# A nanobody against nucleoid-associated protein CFE21_00365

The starting design is a nanobody whose three CDR loops sit mainly against an acidic, helical face of CFE21_00365, a nucleoid-associated protein from Bacteroidota.

Target: MFDKLGAAKQMADDVKAKLDTITVTGEAANGQVKVVSTGNRKITEVTVDESLLNPVNKEELEDLLVIATNRALELAENVSESEMRAMMSSMMPGLGGLFGK

Starting nanobody: QVQLVETGGGLVQAGGSLRLSCAASGNIGGRNIMGWYRQAPGKQRELVAAISRSGTTYYADSVQGRFTISRDNAKNAVYLQMNSLTPEDTAVYFCNARVLDRYGGGSLYNYWGQGTQVTVSS

The predicted pose of the binder on its target:
């Protein structure tokens, strides 16, 4: 039990560390607004095309940021789920047959 | 499909005034910015004035204090009152609508009118 618990913790730590090295990008307005997140849903970069930096564009930019941010977070969640599933499968290759049947 | 139709251009003496109008036909959606660009012969098209749906405005430095942009959201129309005109204001003026597709993909679409000539004689 202790060895299995320690191994599971190490694999979870390894997935978290791997997800820190993976980035995803949510975009809006054909790339004029970009939000970059790690696989752990940490936003690391926001870029806005200079043509959008005018007070008349305030509401438009706010909407675009919401769109791009939510896209980045969704992509990060998808990557996190995929990496966790792959780790569980490699750690317990026969488990799916035992529970999924 | 969206079409923009400009009216109000013409010939005017320096110091005079003109009022440009532009109305959108078709559905331009809820989030949009309307404005006016101009292009003089041999020059690049430049933004003159813009107004958001909530009423926030922008004016180029060259027209600040002389031009006033306004809009009618119910008609999807934009207006440019041009006062104290000088020969340097001579150009083709284009109506523009920039529309955000909030629900379909987060894309910005630009619609342009055909342009209306403004000529300011000395």
């Amino acid at each position: 039990m202790f060895d299995k618990l320690g191994a599971a913790k190490q694999m979870a730590d390894d997935v978290k560390a791997k997800l820190d090295t993976i980035t995803v990008t949510g975009e809006a307005a054909n790339g004029q607004v970009k939000v970059v997140s790690t696989g752990n849903r940490k936003i690391t970069e926001v870029t806005v095309d200079e043509s959008l930096l005018n007070p008349v564009n305030k509401e438009e930019l706010e909407d675009l940021l919401v769109i791009a941010t939510n896209r980045a977070l969704e992509l990060a969640e998808n990557v996190s789920e995929s990496e966790m599933r792959a780790m569980m499968s490699s750690m317990m290759p026969g488990l799916g047959g035992l529970f999924g049947k | 499909q969206v079409q923009l139709v400009e009216t109000g251009g013409g010939l005017v003496q320096a110091g005079g005034s003109l009022r440009l109008s532009c109305a959108a036909s078709g559905n331009i959606g809820g989030r949009n910015i309307m404005g006016w660009y101009r292009q003089a012969p041999g020059k690049q098209r430049e933004l003159v004035a813009a107004i958001s749906r909530s009423g926030t405005t922008y004016y180029a430095d060259s027209v600040q204090g002389r031009f006033t942009i306004s809009r009618d959201n119910a008609k999807n129309a934009v207006y440019l009152q041009m006062n104290s005109l000088t020969p340097e204001d001579t150009a083709v003026y284009f109506c523009n609508a920039r529309v955000l597709d909030r629900y379909g993909g987060g894309s910005l679409y630009n619609y342009w009118g055909q342009g209306t000539q403004v000529t300011v004689s000395s």

Numbering is sequential along each chain, not by an antibody scheme. CDR2 covers the target's V56, arginines from CDR1 and CDR3 pair with its E59, E60 and D63, and CDR3 reaches on to its A29 and R71. Every structure here is computed, and every binding outcome is inferred without measurement.

Substitutions are always in the nanobody. Each mutant is made from, and compared with, the best design so far, called the reference.

## The patch around target V56

Assume I51→E is introduced in CDR2, where I51 only grazes the target's V56. Is binding predicted to drop? Yes, and no reliable pose emerges. So faint a contact hardly explains the loss; the charge may instead disturb the nanobody's own packing.

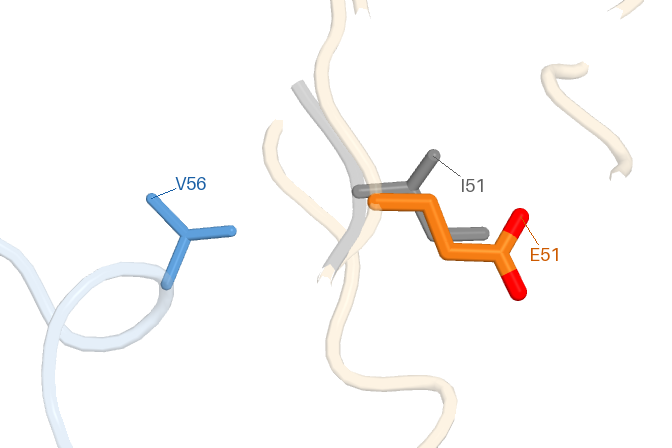
I51→E near target V56, with the old side chain gray, the new one orange and target residues blue. These views use one predicted model apiece and draw its polar contacts as dashes; only those that persist from model to model count as bonds in the text.

CDR2's Y58 rests against the target's N54 and V56. Is Y58→T a gain, a loss or a wash? A predicted gain, and this mutant becomes the reference. Threonine touches the same residues, so the contacts do not explain the improvement, though a compact side chain may fit more easily.

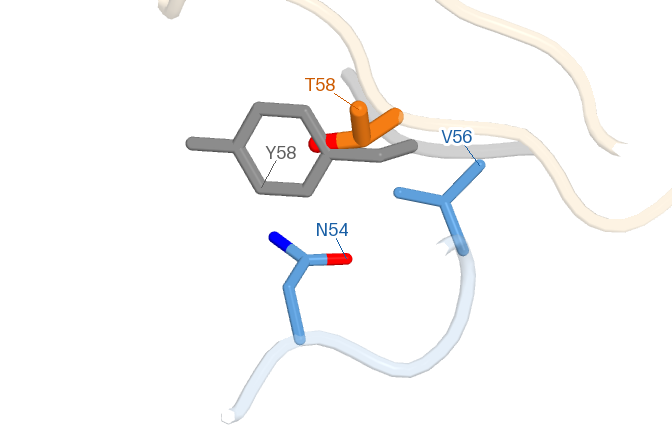
Y58→T beside target N54 and V56.

Next comes I33→K/S52→I/S54→T/T56→W. CDR1's I33 lies against target V56, N57 and E60. In CDR2, S52 brushes target V56 and E59, S54 hydrogen-bonds to that E59, and T56 covers target P55 and V56. Does binding go up, down or stay flat? The prediction is far down, with no credible pose. Added bulk and charge may overwhelm a snug patch, but no single substitution can be blamed.

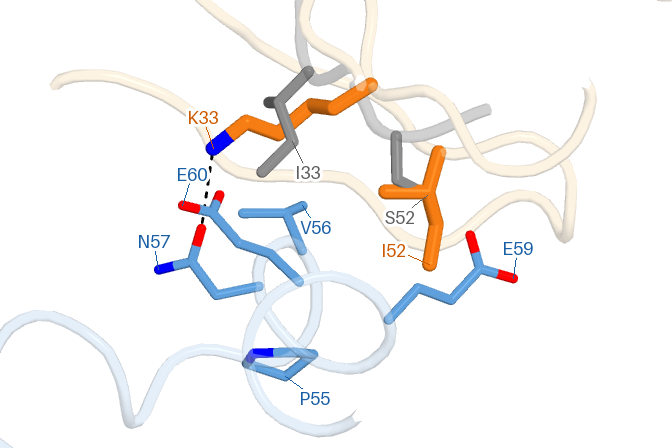
I33→K and S52→I with target P55, V56, N57, E59 and E60.

## CDR3 and the side of CDR2

The backbone of CDR3's G105 hydrogen-bonds to target R71. Would G105→P hurt binding? Probably not: the prediction is about level, and the reference stays. Proline only skims R71, but the nanobody's G104 takes over the bond, its S107 bonds to the backbone of target A29, and its R102 meets target I67. The loop appears to compensate.

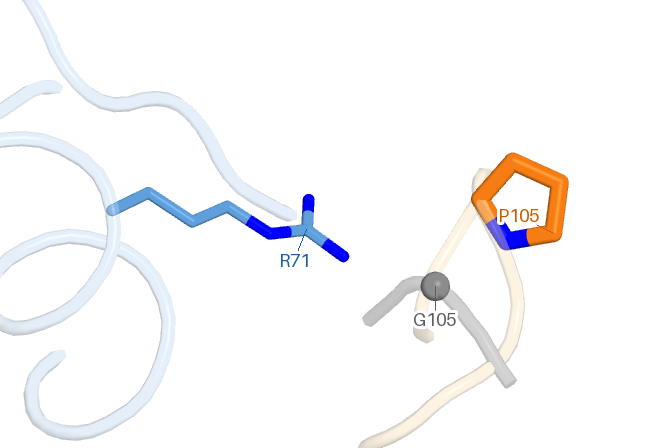
G105→P near target R71.

CDR3's R98 forms a salt bridge with target E60 and a hydrogen bond with target N57. Does R98→T bind more tightly than the reference? No, predicted binding is far weaker, and the model finds no dependable pose. Threonine has neither arginine's reach nor its charge, which suggests that the pairing with E60 is an anchor.

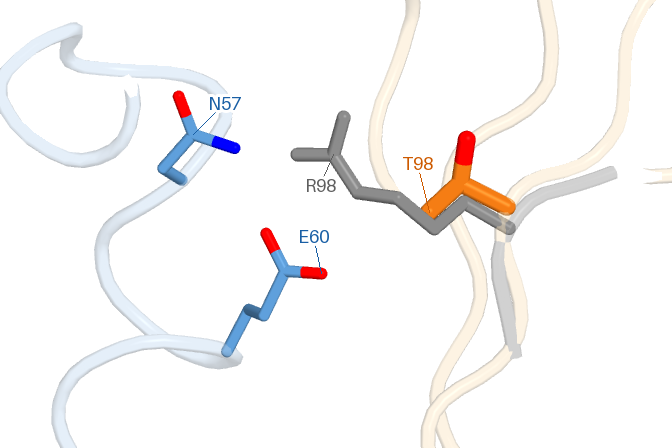
R98→T with target N57 and E60.

Suppose G106→R replaces the CDR3 glycine that bonds backbone to backbone with target A29. Is binding predicted to drop? Yes, steeply, leaving no convincing pose. Glycine may allow a bend or close approach that a long side chain makes harder.

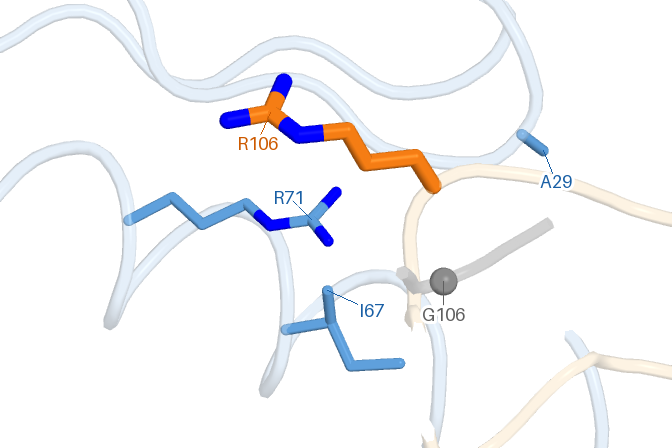
G106→R among target A29, I67 and R71.

Now take S52→L alone, at the CDR2 serine that brushes target V56 and E59. Gain, loss or wash? A large predicted loss, with no trustworthy pose. Leucine probably lacks room here: a residue that makes little contact may still need to be small.

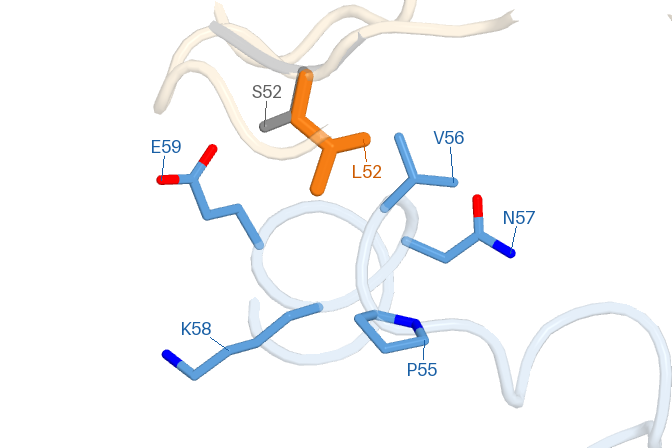
S52→L, laid onto the earlier design's pose, with target P55, V56, N57, K58 and E59.

## Along the target's helical face

CDR3's R102 leans on target D63 and forms a salt bridge with it. Is binding up, down or flat after R102→P? Up, in the prediction, making this the new reference. Proline merely grazes target I67, while the nanobody loses R31's packing on target E59 and G105's bond to target R71. These contacts cannot explain the gain; proline may stiffen the loop in a useful shape.

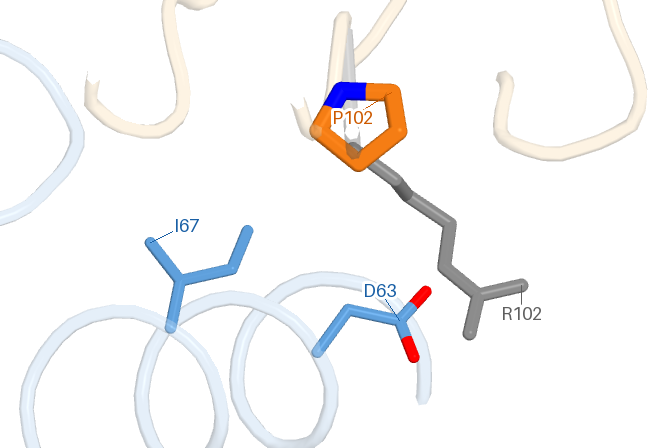
R102→P with target D63 and I67.

CDR3's L100 now nestles against target D63, L64 and I67. Would L100→I hurt? Yes, it is predicted to. Isoleucine trades I67 for target E60, the nanobody's R31 gains packing and a bond with target E59, and its T58 bonds to target N54. Losing the hydrophobic contact with I67 may outweigh these additions in this background.

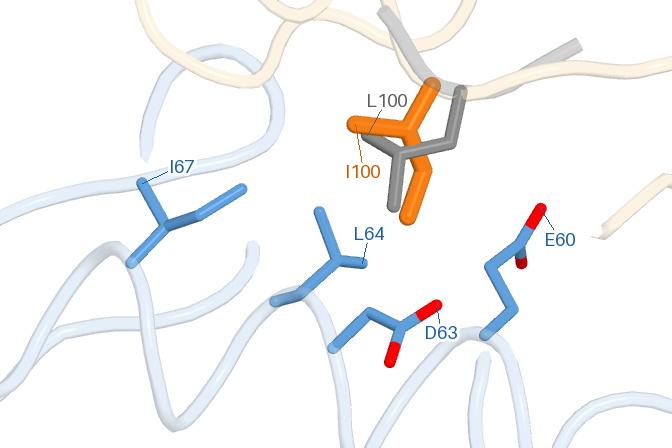
L100→I with target E60, D63, L64 and I67.

CDR2's R53 makes only glancing contact with target E59. Does R53→S bind more tightly? No, modelled binding is weaker. Serine still grazes E59; the nanobody's G105 regains its bond to target R71, while its R98 loses the one to target N57. Removing a positive charge near an acidic surface may carry a cost.

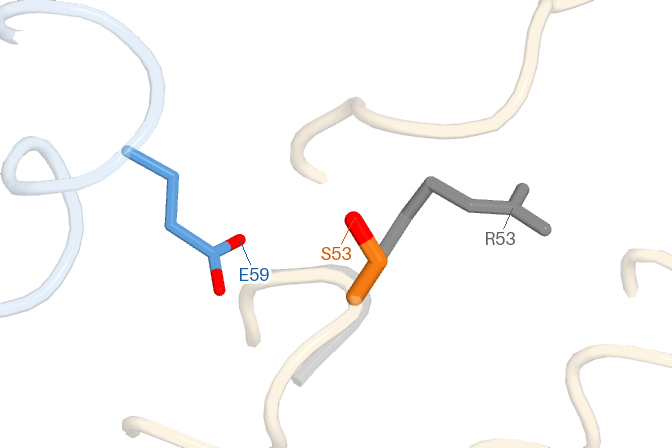
R53→S near target E59.

Assume S52→A/T58→R/G105→N/G106→K is introduced. In the reference, S52 brushes target V56 and E59, T58 sits on that V56, and both glycines bond to the backbone of target A29. Is binding predicted to drop? Yes. A52 skims target V56, R58 touches target N54 and V56, N105 has no lasting contact, and K106 lies on target I67. Both glycines' bonds to A29 vanish, as do those from the nanobody's S54 and R98 to target E59 and N57. Those losses may explain the decline, though the substitutions cannot be separated.

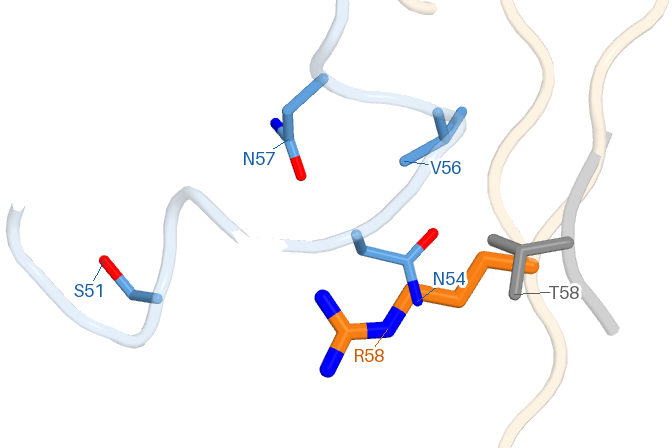
T58→R with target S51, N54, V56 and N57.

CDR2's T58 still sits on target V56. Is T58→D a gain, a loss or a wash? A large predicted loss. Aspartate keeps that contact and bonds to target N54, while the nanobody's R31 shifts its packing from target D63 to E59 and E60. A negative charge against valine, on an already acidic face, probably costs more than the new bond repays.

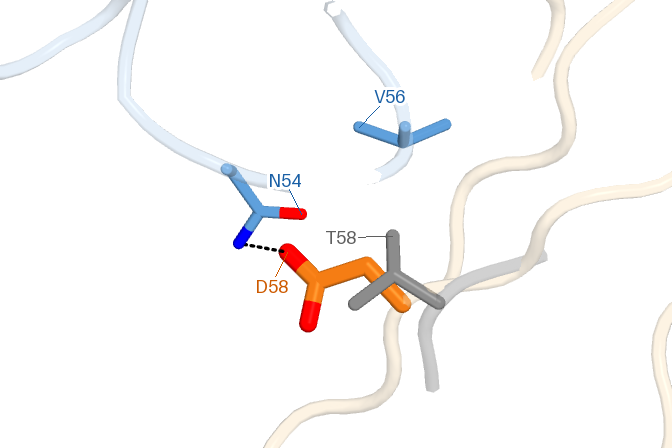
T58→D beside target N54 and V56.

## Across the CDR loops

Consider I28→L/R53→S/L100→I/G105→P. CDR1's I28 has no stable target contact, R53 grazes target E59, L100 meets target D63, L64 and I67, and G105 bonds to target A29. Up, down or flat? Predicted binding goes up, and this mutant becomes the reference. L28 and S53 make no steady contact, I100 covers target E60, D63 and L64, and P105's backbone bonds to target R71. The nanobody's R31 gains a salt bridge to target E62, and its P102 settles on target I67, perhaps filling in for L100. Two of these substitutions were predicted to hurt alone and one was neutral, so the gain may come from their combination or from I28→L, which is never tested alone.

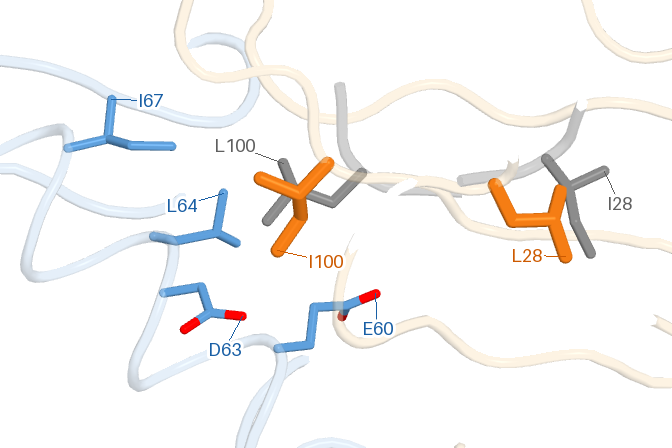
L100→I and I28→L, with target E60, D63, L64 and I67.

R31 now touches target E59 and pairs with target E62 and D63. P102 rests on target I67, P102 and P105 bond to target R71, and G106 bonds to target A29. Would R31→Q/P102→R/P105→A/G106→S hurt? Yes, badly by prediction, and no firm pose remains. The mutant removes a paired charge and probably reshapes CDR3, but each substitution's share is unknown.

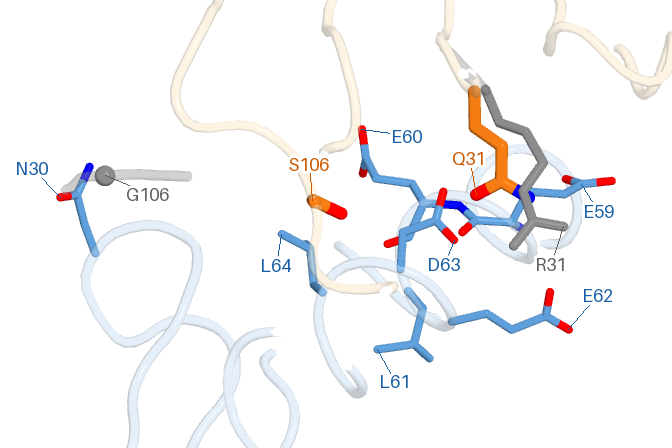
R31→Q and G106→S, laid onto the earlier design's pose, with target N30 and E59 through L64.

I100 contacts target E60, D63 and L64. Does the reversion I100→L bind more tightly than the reference? No, it is predicted to bind far more weakly. Leucine keeps D63 and L64 but loses E60 without recovering target I67. The nanobody's R31 also loses its bridge to target E62, although its T58 and R98 regain hydrogen bonds. The preference at position 100 has reversed, apparently because the surrounding loops have changed.

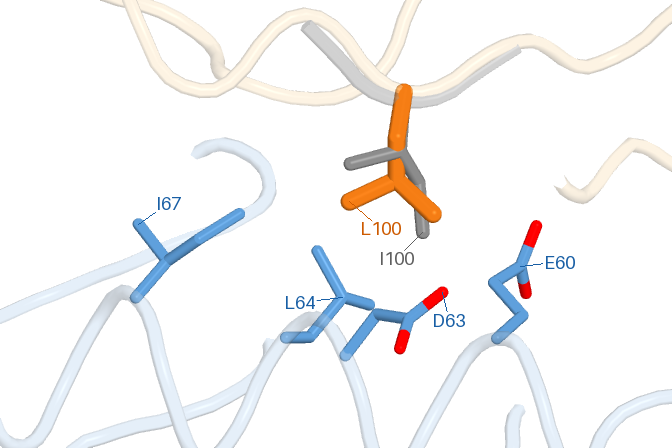
I100→L with target E60, D63, L64 and I67.

Assume T58→V is introduced where threonine rests on target V56. Is binding predicted to drop? No, it stays about level, and the reference keeps T58. Valine makes the same contact, suggesting that compact shape matters more than the hydroxyl.

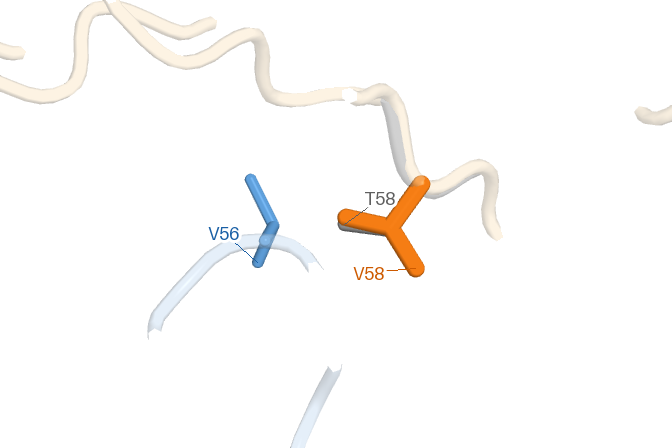
T58→V beside target V56.

## The interface as a whole

The best design carries I28→L/R53→S/Y58→T/L100→I/R102→P/G105→P. Its predicted binding is far better than the start's, with moderate confidence in the modelled interface.

Best design: QVQLVETGGGLVQAGGSLRLSCAASGNLGGRNIMGWYRQAPGKQRELVAAISSSGTTTYADSVQGRFTISRDNAKNAVYLQMNSLTPEDTAVYFCNARVIDPYGPGSLYNYWGQGTQVTVSS

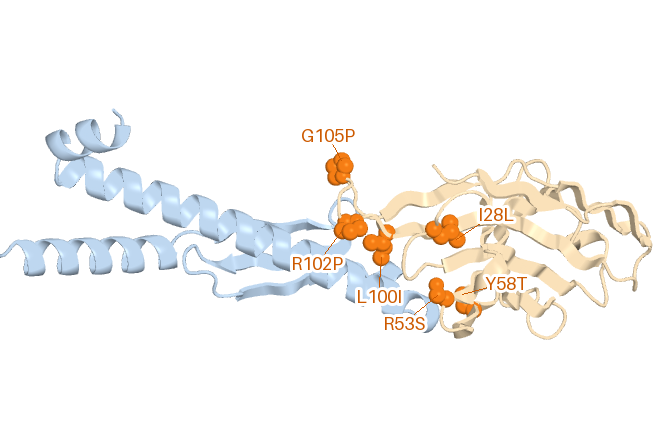
The final complex, with the target pale blue, the nanobody pale orange and side chains that differ from the start as orange spheres.

The predictions favor positive charge facing the target's acidic residues: nanobody R98 against E60 and, less directly tested, R31 against E62 and D63. Around target V56 they favor compact, uncharged side chains, with threonine or valine at nanobody position 58 and a small residue at 52. The nanobody's I33 and T56 complete that patch, and its S54 bonds to target E59.

In CDR3, the models favor hydrophobic cover for target L64 and I67, supplied by I100, P102 and L108, with the choice of isoleucine depending on its surroundings. The proline- and glycine-rich stretch from 102 to 106 offers backbone bonds to target R71 and A29.

The predictions argue against acidic residues at nanobody positions 51 and 58, bulk at 52, giving up R98, and replacing G106 with a long side chain.